Interviewer: How does the starting nanobody sit on its target, a Microcystis protein containing a transposase IS204/IS1001/IS1096/IS1165 zinc-finger domain?

Target: MWINFDQLLDLPNVTVVNYQKIAQTIFLKLALLNETIECPNCHQTLDRINHTEYNLVRDLSILGNRVYLEVPRRQFHCQKCQKYISERLSFMRLRQHHTIRLYIERGGRPSQPWSEKTAS

Starting nanobody: QVQLQESGGGLVQPGGSLRLSCTASESNIRIHRMGWYRQISGKERELVARIEVRNGELDYSDSVKGRFTITRDNTKNTVYLQMNSLKRGDTAVYYCNARLVYQPEVHTIWGQGTQVTVSS

In silico complex, binder last:
């Protein structure tokens, strides 16, 4: 008996692996479905995760409940470049604690370069 | 334990056809991605064909486009690979692969492999 949160969220390459509701707040734990990324510098496929940490990220409300996503932030090692590459997710910007769609709903500008302060 | 059961390999002449099948053993899983890889002797495992379950998108390697067709039976957690116009270069061990949720984790599961030999 599983609520289809994946369809509700409609976020690429994620699946919900845990759900918790506390009062008027819903917490959804995400896992990432992609096992690799492409290095932005040399375009090599990276499959070696150096570090993963989880951040709470605010998303659009659901039926009057606040929604937090527990998002894994993975760092890959690029052996060719000898660098650690932070994975970018299409639904949020690095070091932000809210999804892009929530930012837009609150009147944010999706293409506003560098005039916006980060909420990290 | 989730296991993938492959069948349908064998010996076939060039120009012939084979159909591979792969079934996941558990009913209490959510499959996100399922498909076929192959390992040609002396080479690394490579993608052959894959289905993304959420949107039905298909991914074929260039070497098999137009000759191979992947299909899925939603009711049986089964994927099929129809291999037509087989060439000697298609000789390989074919592995079923799935990315799935078996609560509370996401797993990548491989089958044991089935040999396909194209020879006259």
């Amino acid at each position: 008996m599983w609520i289809n949160f994946d369809q509700l969220l409609d976020l690429p390459n994620v699946t919900v692996v845990n759900y918790q509701k506390i009062a008027q707040t819903i917490f959804l734990k995400l896992a990432l479905l992609n096992e690799t990324i492409e290095c932005p510098n040399c375009h090599q496929t990276l499959d070696r995760i150096n570090h993963t940490e989880y951040n709470l990220v605010r998303d659009l409300s659901i039926l009057g409940n606040r929604v937090y996503l527990e998002v894994p932030r993975r760092q890959f090692h690029c052996q060719k470049c000898q660098k650690y590459i932070s994975e970018r997710l299409s639904f949020m910007r690095l070091r932000q604690h809210h999804t892009i769609r929530l930012y837009i709903e609150r009147g944010g500008r999706p293409s506003q370069p560098w005039s916006e302060k980060t909420a990290s | 334990q989730v296991q993938l059961q492959e069948s349908g390999g064998g010996l076939v002449q060039p120009g012939g056809s084979l159909r591979l099948s792969c079934t996941a053993s558990e009913s209490n899983i959510r499959i996100h991605r399922m498909g076929w890889y192959r390992q040609i002797s002396g080479k690394e495992r490579e993608l052959v064909a894959r289905i993304e379950v959420r949107n039905g998108e298909l991914d074929y390697s260039d070497s098999v486009k137009g000759r191979f067709t992947i299909t899925r039976d939603n009711t049986k957690n089964t994927v099929y690979l129809q291999m037509n116009s087989l060439k000697r270069g298609d000789t390989a061990v074919y592995y079923c692969n799935a990315r799935l949720v078996y609560q509370p984790e996401v797993h990548t599961i491989w089958g044991q492999g089935t040999q396909v030999t194209v020879s006259s």

Designer: With each chain numbered sequentially, CDR1's Arg30 reaches target Asp6, Thr15 and Val16, while its His32 and Arg33 meet target Leu33. Arg54 in CDR2 hydrogen-bonds to target backbone, and Arg99 and Thr108 in CDR3 engage target Glu35. All structures and outcomes here are computed predictions, plausible but not verified by measurement.

Interviewer: What does Arg99→Ile do in the nanobody?

Designer: It is expected to reduce affinity sharply. Arg99 forms a salt bridge with target Glu35 and hydrogen-bonds to the backbone of target Leu32 and Leu33. Isoleucine's side chain can do neither, and the variant has no reliable pose, suggesting that the starting arrangement depends on those bonds.

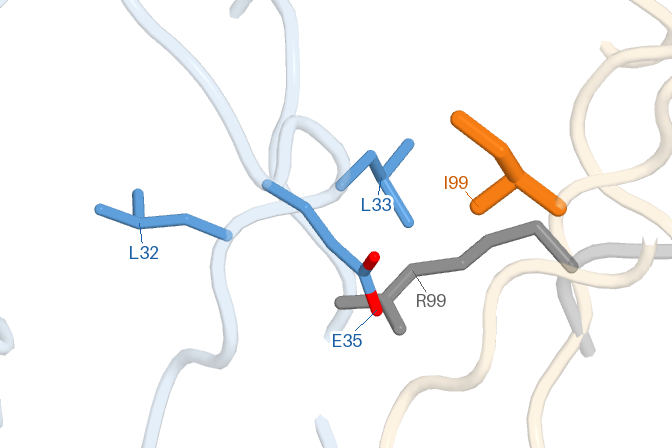
Arg99→Ile beside target Leu32, Leu33 and Glu35, with the old side chain gray, the new one orange and target residues blue. Throughout, dashed lines are the polar contacts of just the one model drawn; the text goes by what most predictions agree on, which may be fewer bonds.

Interviewer: And Arg33→Lys with Arg99→Tyr?

Designer: The predicted effect is strongly negative. Both arginines bond to the backbone of target Leu33, and without them the nanobody cannot be placed with confidence. Tyrosine lacks the charge to pair with target Glu35, though this variant cannot separate the two changes.

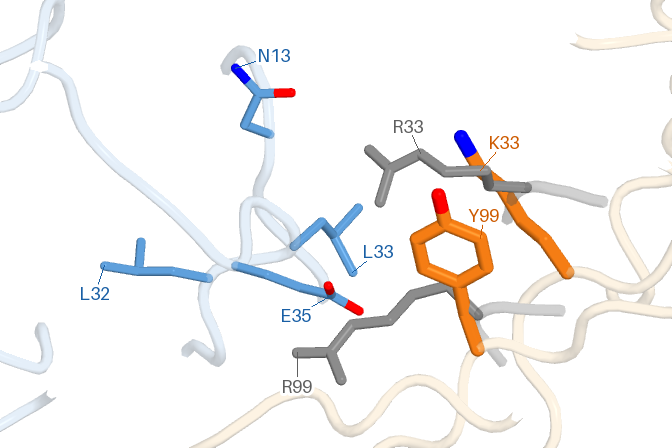
Arg99→Tyr and Arg33→Lys near target Asn13, Leu32, Leu33 and Glu35.

Interviewer: What about Arg33→Lys alone?

Designer: That too is expected to reduce affinity greatly. The charge is kept, yet the pose becomes uncertain. Arginine's reach and flat, hydrogen-bonding tip probably suit the backbone of target Leu33 better than lysine's single amine.

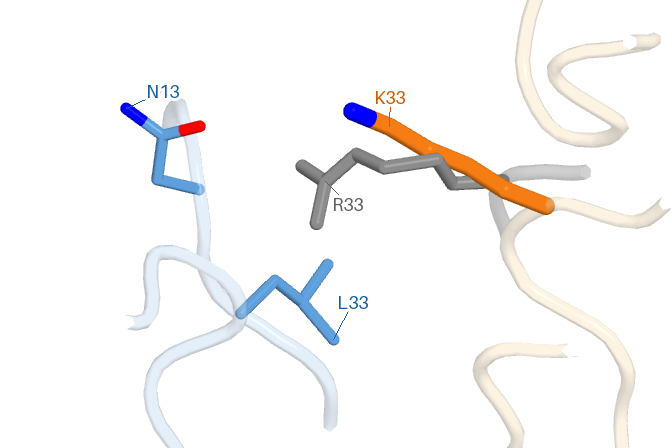
Arg33→Lys with target Asn13 and Leu33.

Interviewer: How does Arg54→Ile with Arg99→Ile fare?

Designer: A large loss of affinity is predicted. Arg54 bonds to the backbone of target Leu11 and Val14, which a hydrocarbon side chain cannot do, and no dependable pose emerges. Since Arg99→Ile is damaging alone, the cost at position 54 is unclear.

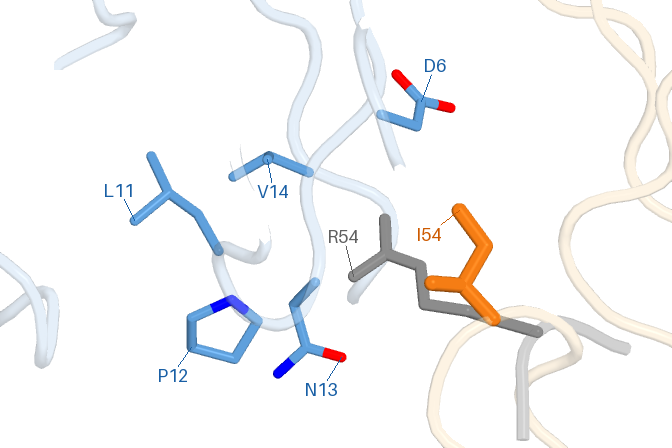
Arg54→Ile near target Asp6 and Leu11 through Val14.

Interviewer: What happens with Arg30→Val?

Designer: Affinity is expected to fall steeply. Arg30 makes a salt bridge to target Asp6 and hydrogen bonds to target Thr15 and the Val16 backbone. Short, nonpolar valine presumably cannot tie these together, and the nanobody's placement becomes doubtful.

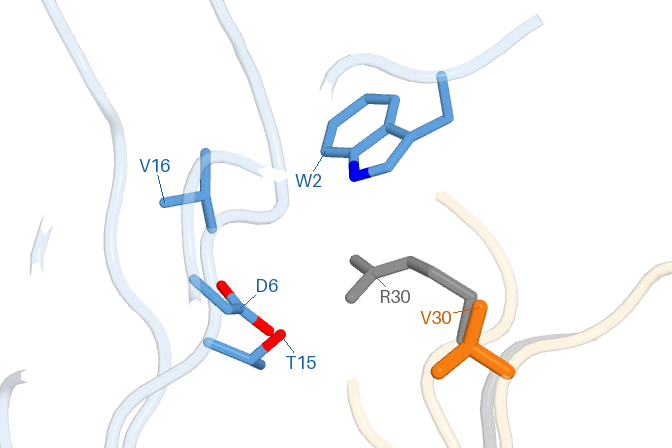
Arg30→Val, laid onto the starting pose, with target Trp2, Asp6, Thr15 and Val16.

Interviewer: And Arg99→Asn?

Designer: The predicted effect is again strongly negative, with no convincing pose. Asparagine can donate hydrogen bonds, but it is short and cannot form a salt bridge with target Glu35. Polarity alone seems insufficient in the starting design, which is still the current lead.

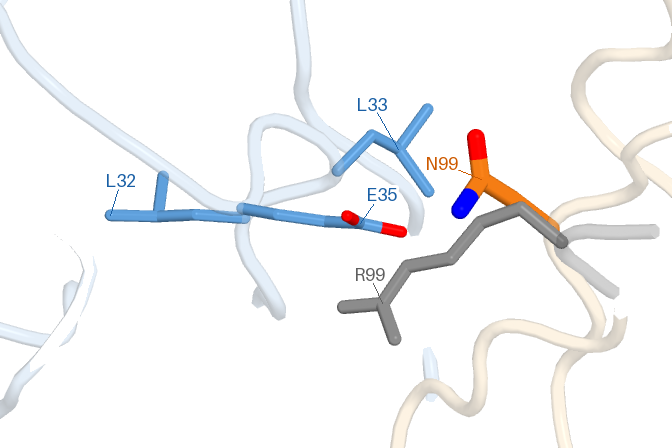
Arg99→Asn beside target Leu32, Leu33 and Glu35.

Interviewer: What of Arg33→Ser with Arg54→Gly?

Designer: The pair is expected to reduce affinity severely. It removes the long side chains that reach the target backbone at Leu33, Leu11 and Val14, leaving the pose unresolved. Glycine may also loosen CDR2, but either change could be responsible.

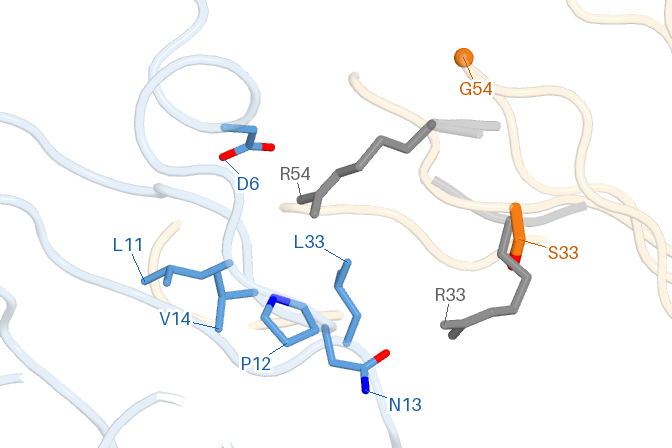
Arg54→Gly and Arg33→Ser, laid onto the starting pose, with target Asp6, Leu11 through Val14, and Leu33.

Interviewer: What does Pro104→Asn do?

Designer: It is expected to enhance affinity, and this variant becomes the current lead. Both side chains only graze target Val17, so the contacts do not explain the gain. Replacing rigid proline might let CDR3 settle more comfortably.

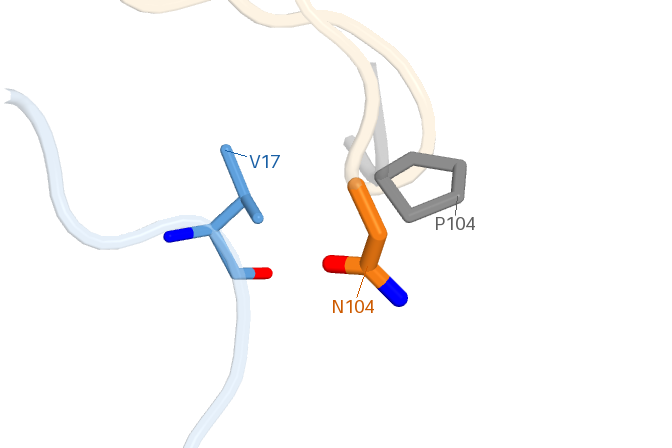
Pro104→Asn next to target Val17.

Interviewer: And His32→Ala with Glu52→Gln?

Designer: The predicted effect is positive, and both changes carry forward. Ala32 gives up histidine's hydrogen bond to target Thr15 but still rests against target Thr15 and Leu33. In CDR2, Glu52 has no lasting partner, whereas neutral Gln52 hydrogen-bonds to target Asn13.

Nearby, the nanobody's Arg33 gains a salt bridge with target Glu35, and its Arg54 trades the bond to target Val14 for contacts with target Asp6 and Gln7. Neither change can take sole credit here.

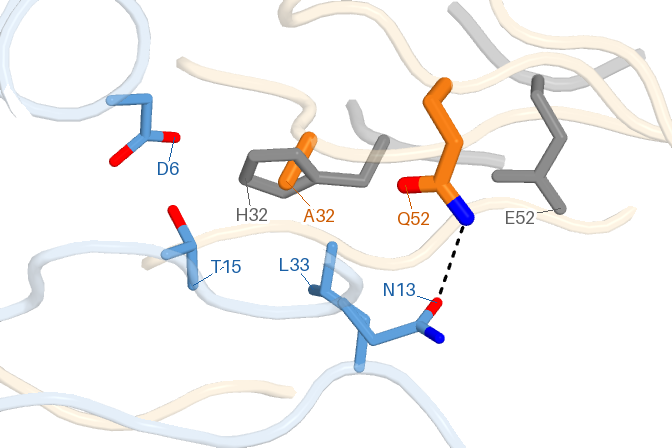
His32→Ala and Glu52→Gln with target Asp6, Asn13, Thr15 and Leu33.

Interviewer: How about Gln52→Ser with Thr108→Asn?

Designer: Together they are expected to reduce affinity substantially. Asn108 hydrogen-bonds to target Glu35, which Thr108 only brushes in the current lead, but Ser52 loses the bond to target Asn13. Arg33's salt bridge and Arg99's bond to target Leu32 also go, although other contacts form. Serine may be too short, but its effect is not isolated.

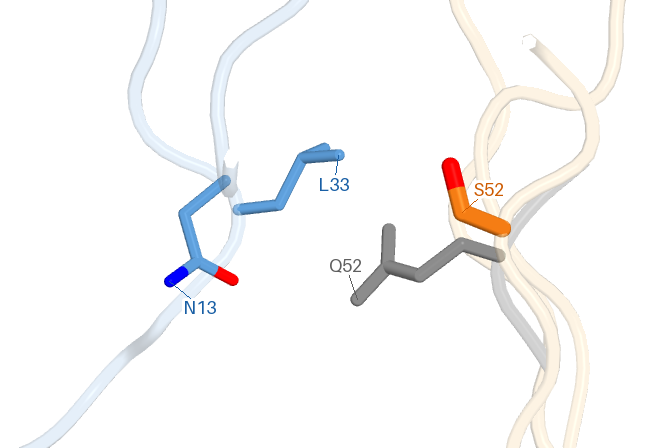
Gln52→Ser near target Asn13 and Leu33.

Interviewer: What happens with Glu57→Leu and Arg99→Ala?

Designer: This pair is expected to enhance affinity, making it the current lead. Glu57 in CDR2 has no stable target contact, while Leu57 lies against target Asp10, Leu11 and Pro12, a patch that plausibly suits a hydrophobic side chain better than another acid. Ala99 loses arginine's bonds and hardly reaches target Leu33.

The pose shifts, and the nanobody's Arg33 exchanges its salt bridge for hydrogen bonds to target Asn13 and Asn34. Arg99 appears dispensable in this new arrangement, which does not show that alanine helps by itself.

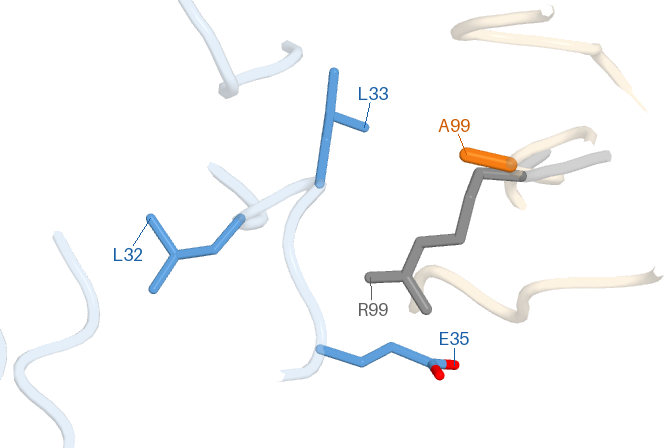
Arg99→Ala beside target Leu32, Leu33 and Glu35.

Interviewer: And Gln52→Asn with Asn104→Arg?

Designer: The predicted effect is strongly negative. In the shifted pose, Gln52 bonds to the target backbone at Leu11, Asn13 and Val14. Of these, the shorter Asn52 keeps only Val14, while adding a bond to target Asp6. Position 104 moves from resting on target Val17 to bonding with target Asn18, and the nanobody's Glu44 comes near the like-charged target Asp47. Both the lost backbone bonds and that repulsion could contribute.

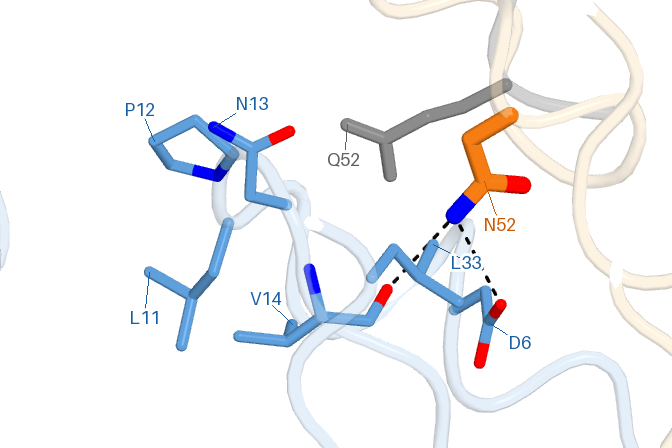
Gln52→Asn with target Asp6, Leu11 through Val14, and Leu33.

Interviewer: What does the reversal Ala32→His do?

Designer: It is expected to reduce affinity greatly. Histidine regains its hydrogen bond to target Thr15 and its contact with target Leu33, but the nanobody's Arg30 loses its bonds to target Asp6, Thr15 and Val16. Arg54 takes over the salt bridge. The bulkier ring probably displaces Arg30 in this pose, although the two coexist in the starting design.

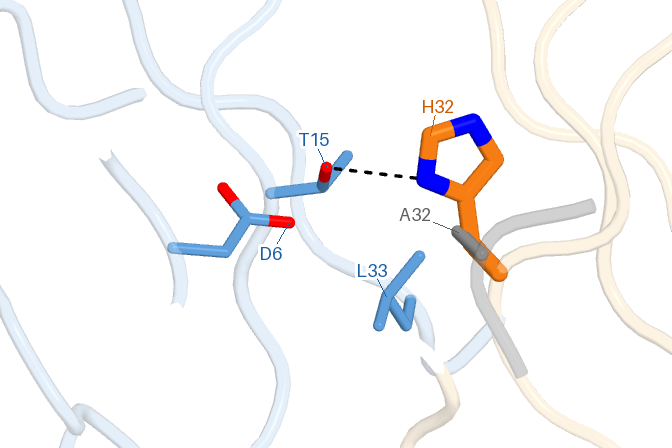
Ala32→His near target Asp6, Thr15 and Leu33.

Interviewer: How does Thr108→His fare?

Designer: Its predicted effect is positive, and it joins the current lead. Thr108 hydrogen-bonds to target Glu35 in the shifted pose. Histidine stays against that glutamate but bonds to the backbone of target Leu33 instead. Its longer reach may recover a backbone contact like the one lost with Arg99.

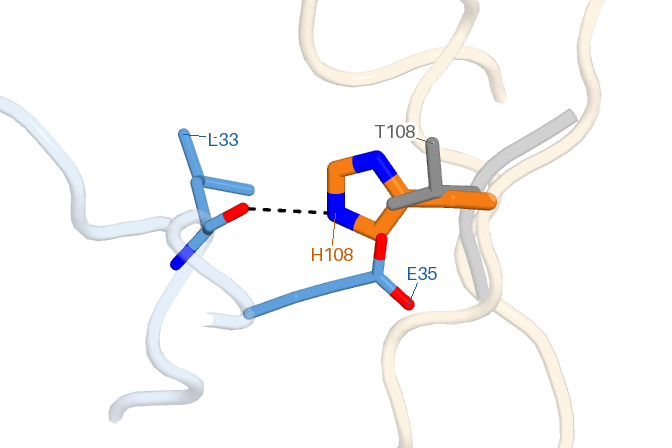
Thr108→His beside target Leu33 and Glu35.

Interviewer: And Leu57→Met?

Designer: The predicted effect is about neutral, so leucine stays. Methionine covers the same target Asp10, Leu11 and Pro12, suggesting that the patch accepts either of these similarly sized hydrophobic side chains.

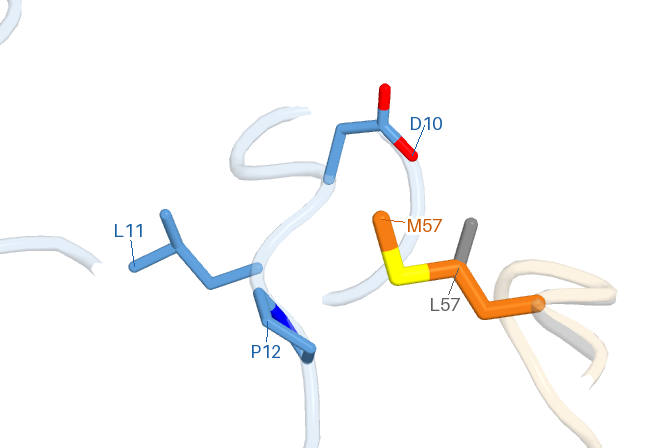
Leu57→Met with target Asp10, Leu11 and Pro12.

Interviewer: What about Arg33→Tyr with His108→Tyr?

Designer: A large reduction in affinity is expected, and neither is kept. Tyr108 preserves histidine's contacts. Tyr33 still touches target Leu33 but loses the hydrogen bonds to its backbone and to target Asn13 and Asn34. The nanobody's Glu44, Asn55 and Leu57 also lose contacts. That points toward position 33, though the changes are not separated.

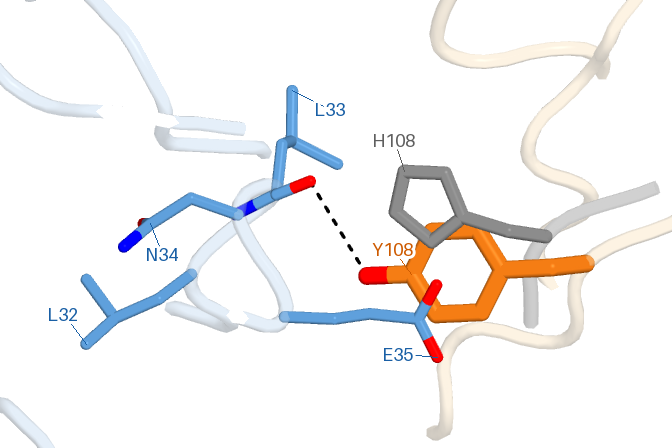
His108→Tyr beside target Leu32, Leu33, Asn34 and Glu35.

Interviewer: Which design comes out best overall?

Designer: The one carrying His32→Ala, Glu52→Gln, Glu57→Leu, Arg99→Ala, Pro104→Asn and Thr108→His. Together they are expected to enhance affinity greatly over the start, and the interface is modelled with confidence.

Final nanobody: QVQLQESGGGLVQPGGSLRLSCTASESNIRIARMGWYRQISGKERELVARIQVRNGLLDYSDSVKGRFTITRDNTKNTVYLQMNSLKRGDTAVYYCNAALVYQNEVHHIWGQGTQVTVSS

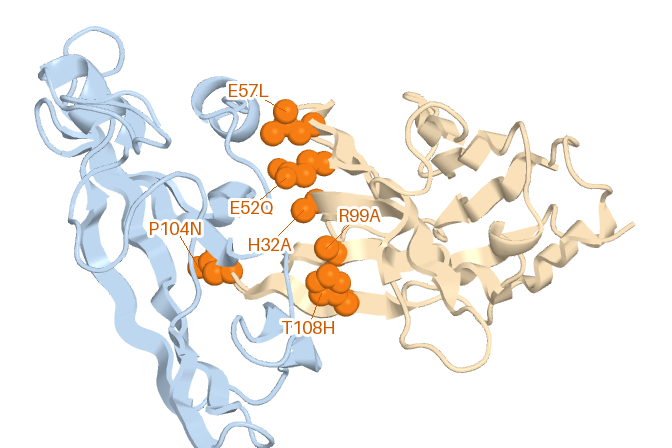
The whole final complex, with the target pale blue, the nanobody pale orange and side chains that differ from the start as orange spheres.

Interviewer: So what does this target want from a binder?

Designer: The predictions favor polar side chains long enough to reach its exposed backbone. On the nanobody, that means Arg30 for target Val16 and the nearby Asp6 and Thr15, Arg33 for target Leu33 and the nearby Asn13 and Asn34, Gln52 for the target's Leu11 to Val14 stretch, and His108 beside target Leu33 and Glu35. They also favor leucine or methionine at 57 against the patch around target Pro12, small alanine at 32 in the final pose, and asparagine over proline at 104.

They argue against replacing Arg30 or Arg33, even with lysine at 33, and against restoring histidine at 32. Shortening Gln52 looks risky, though that evidence comes from paired changes. Arg99 depends on context: replacing it is predicted to be costly in the starting design, yet alanine is accommodated in the shifted pose, where CDR2 makes broader contact.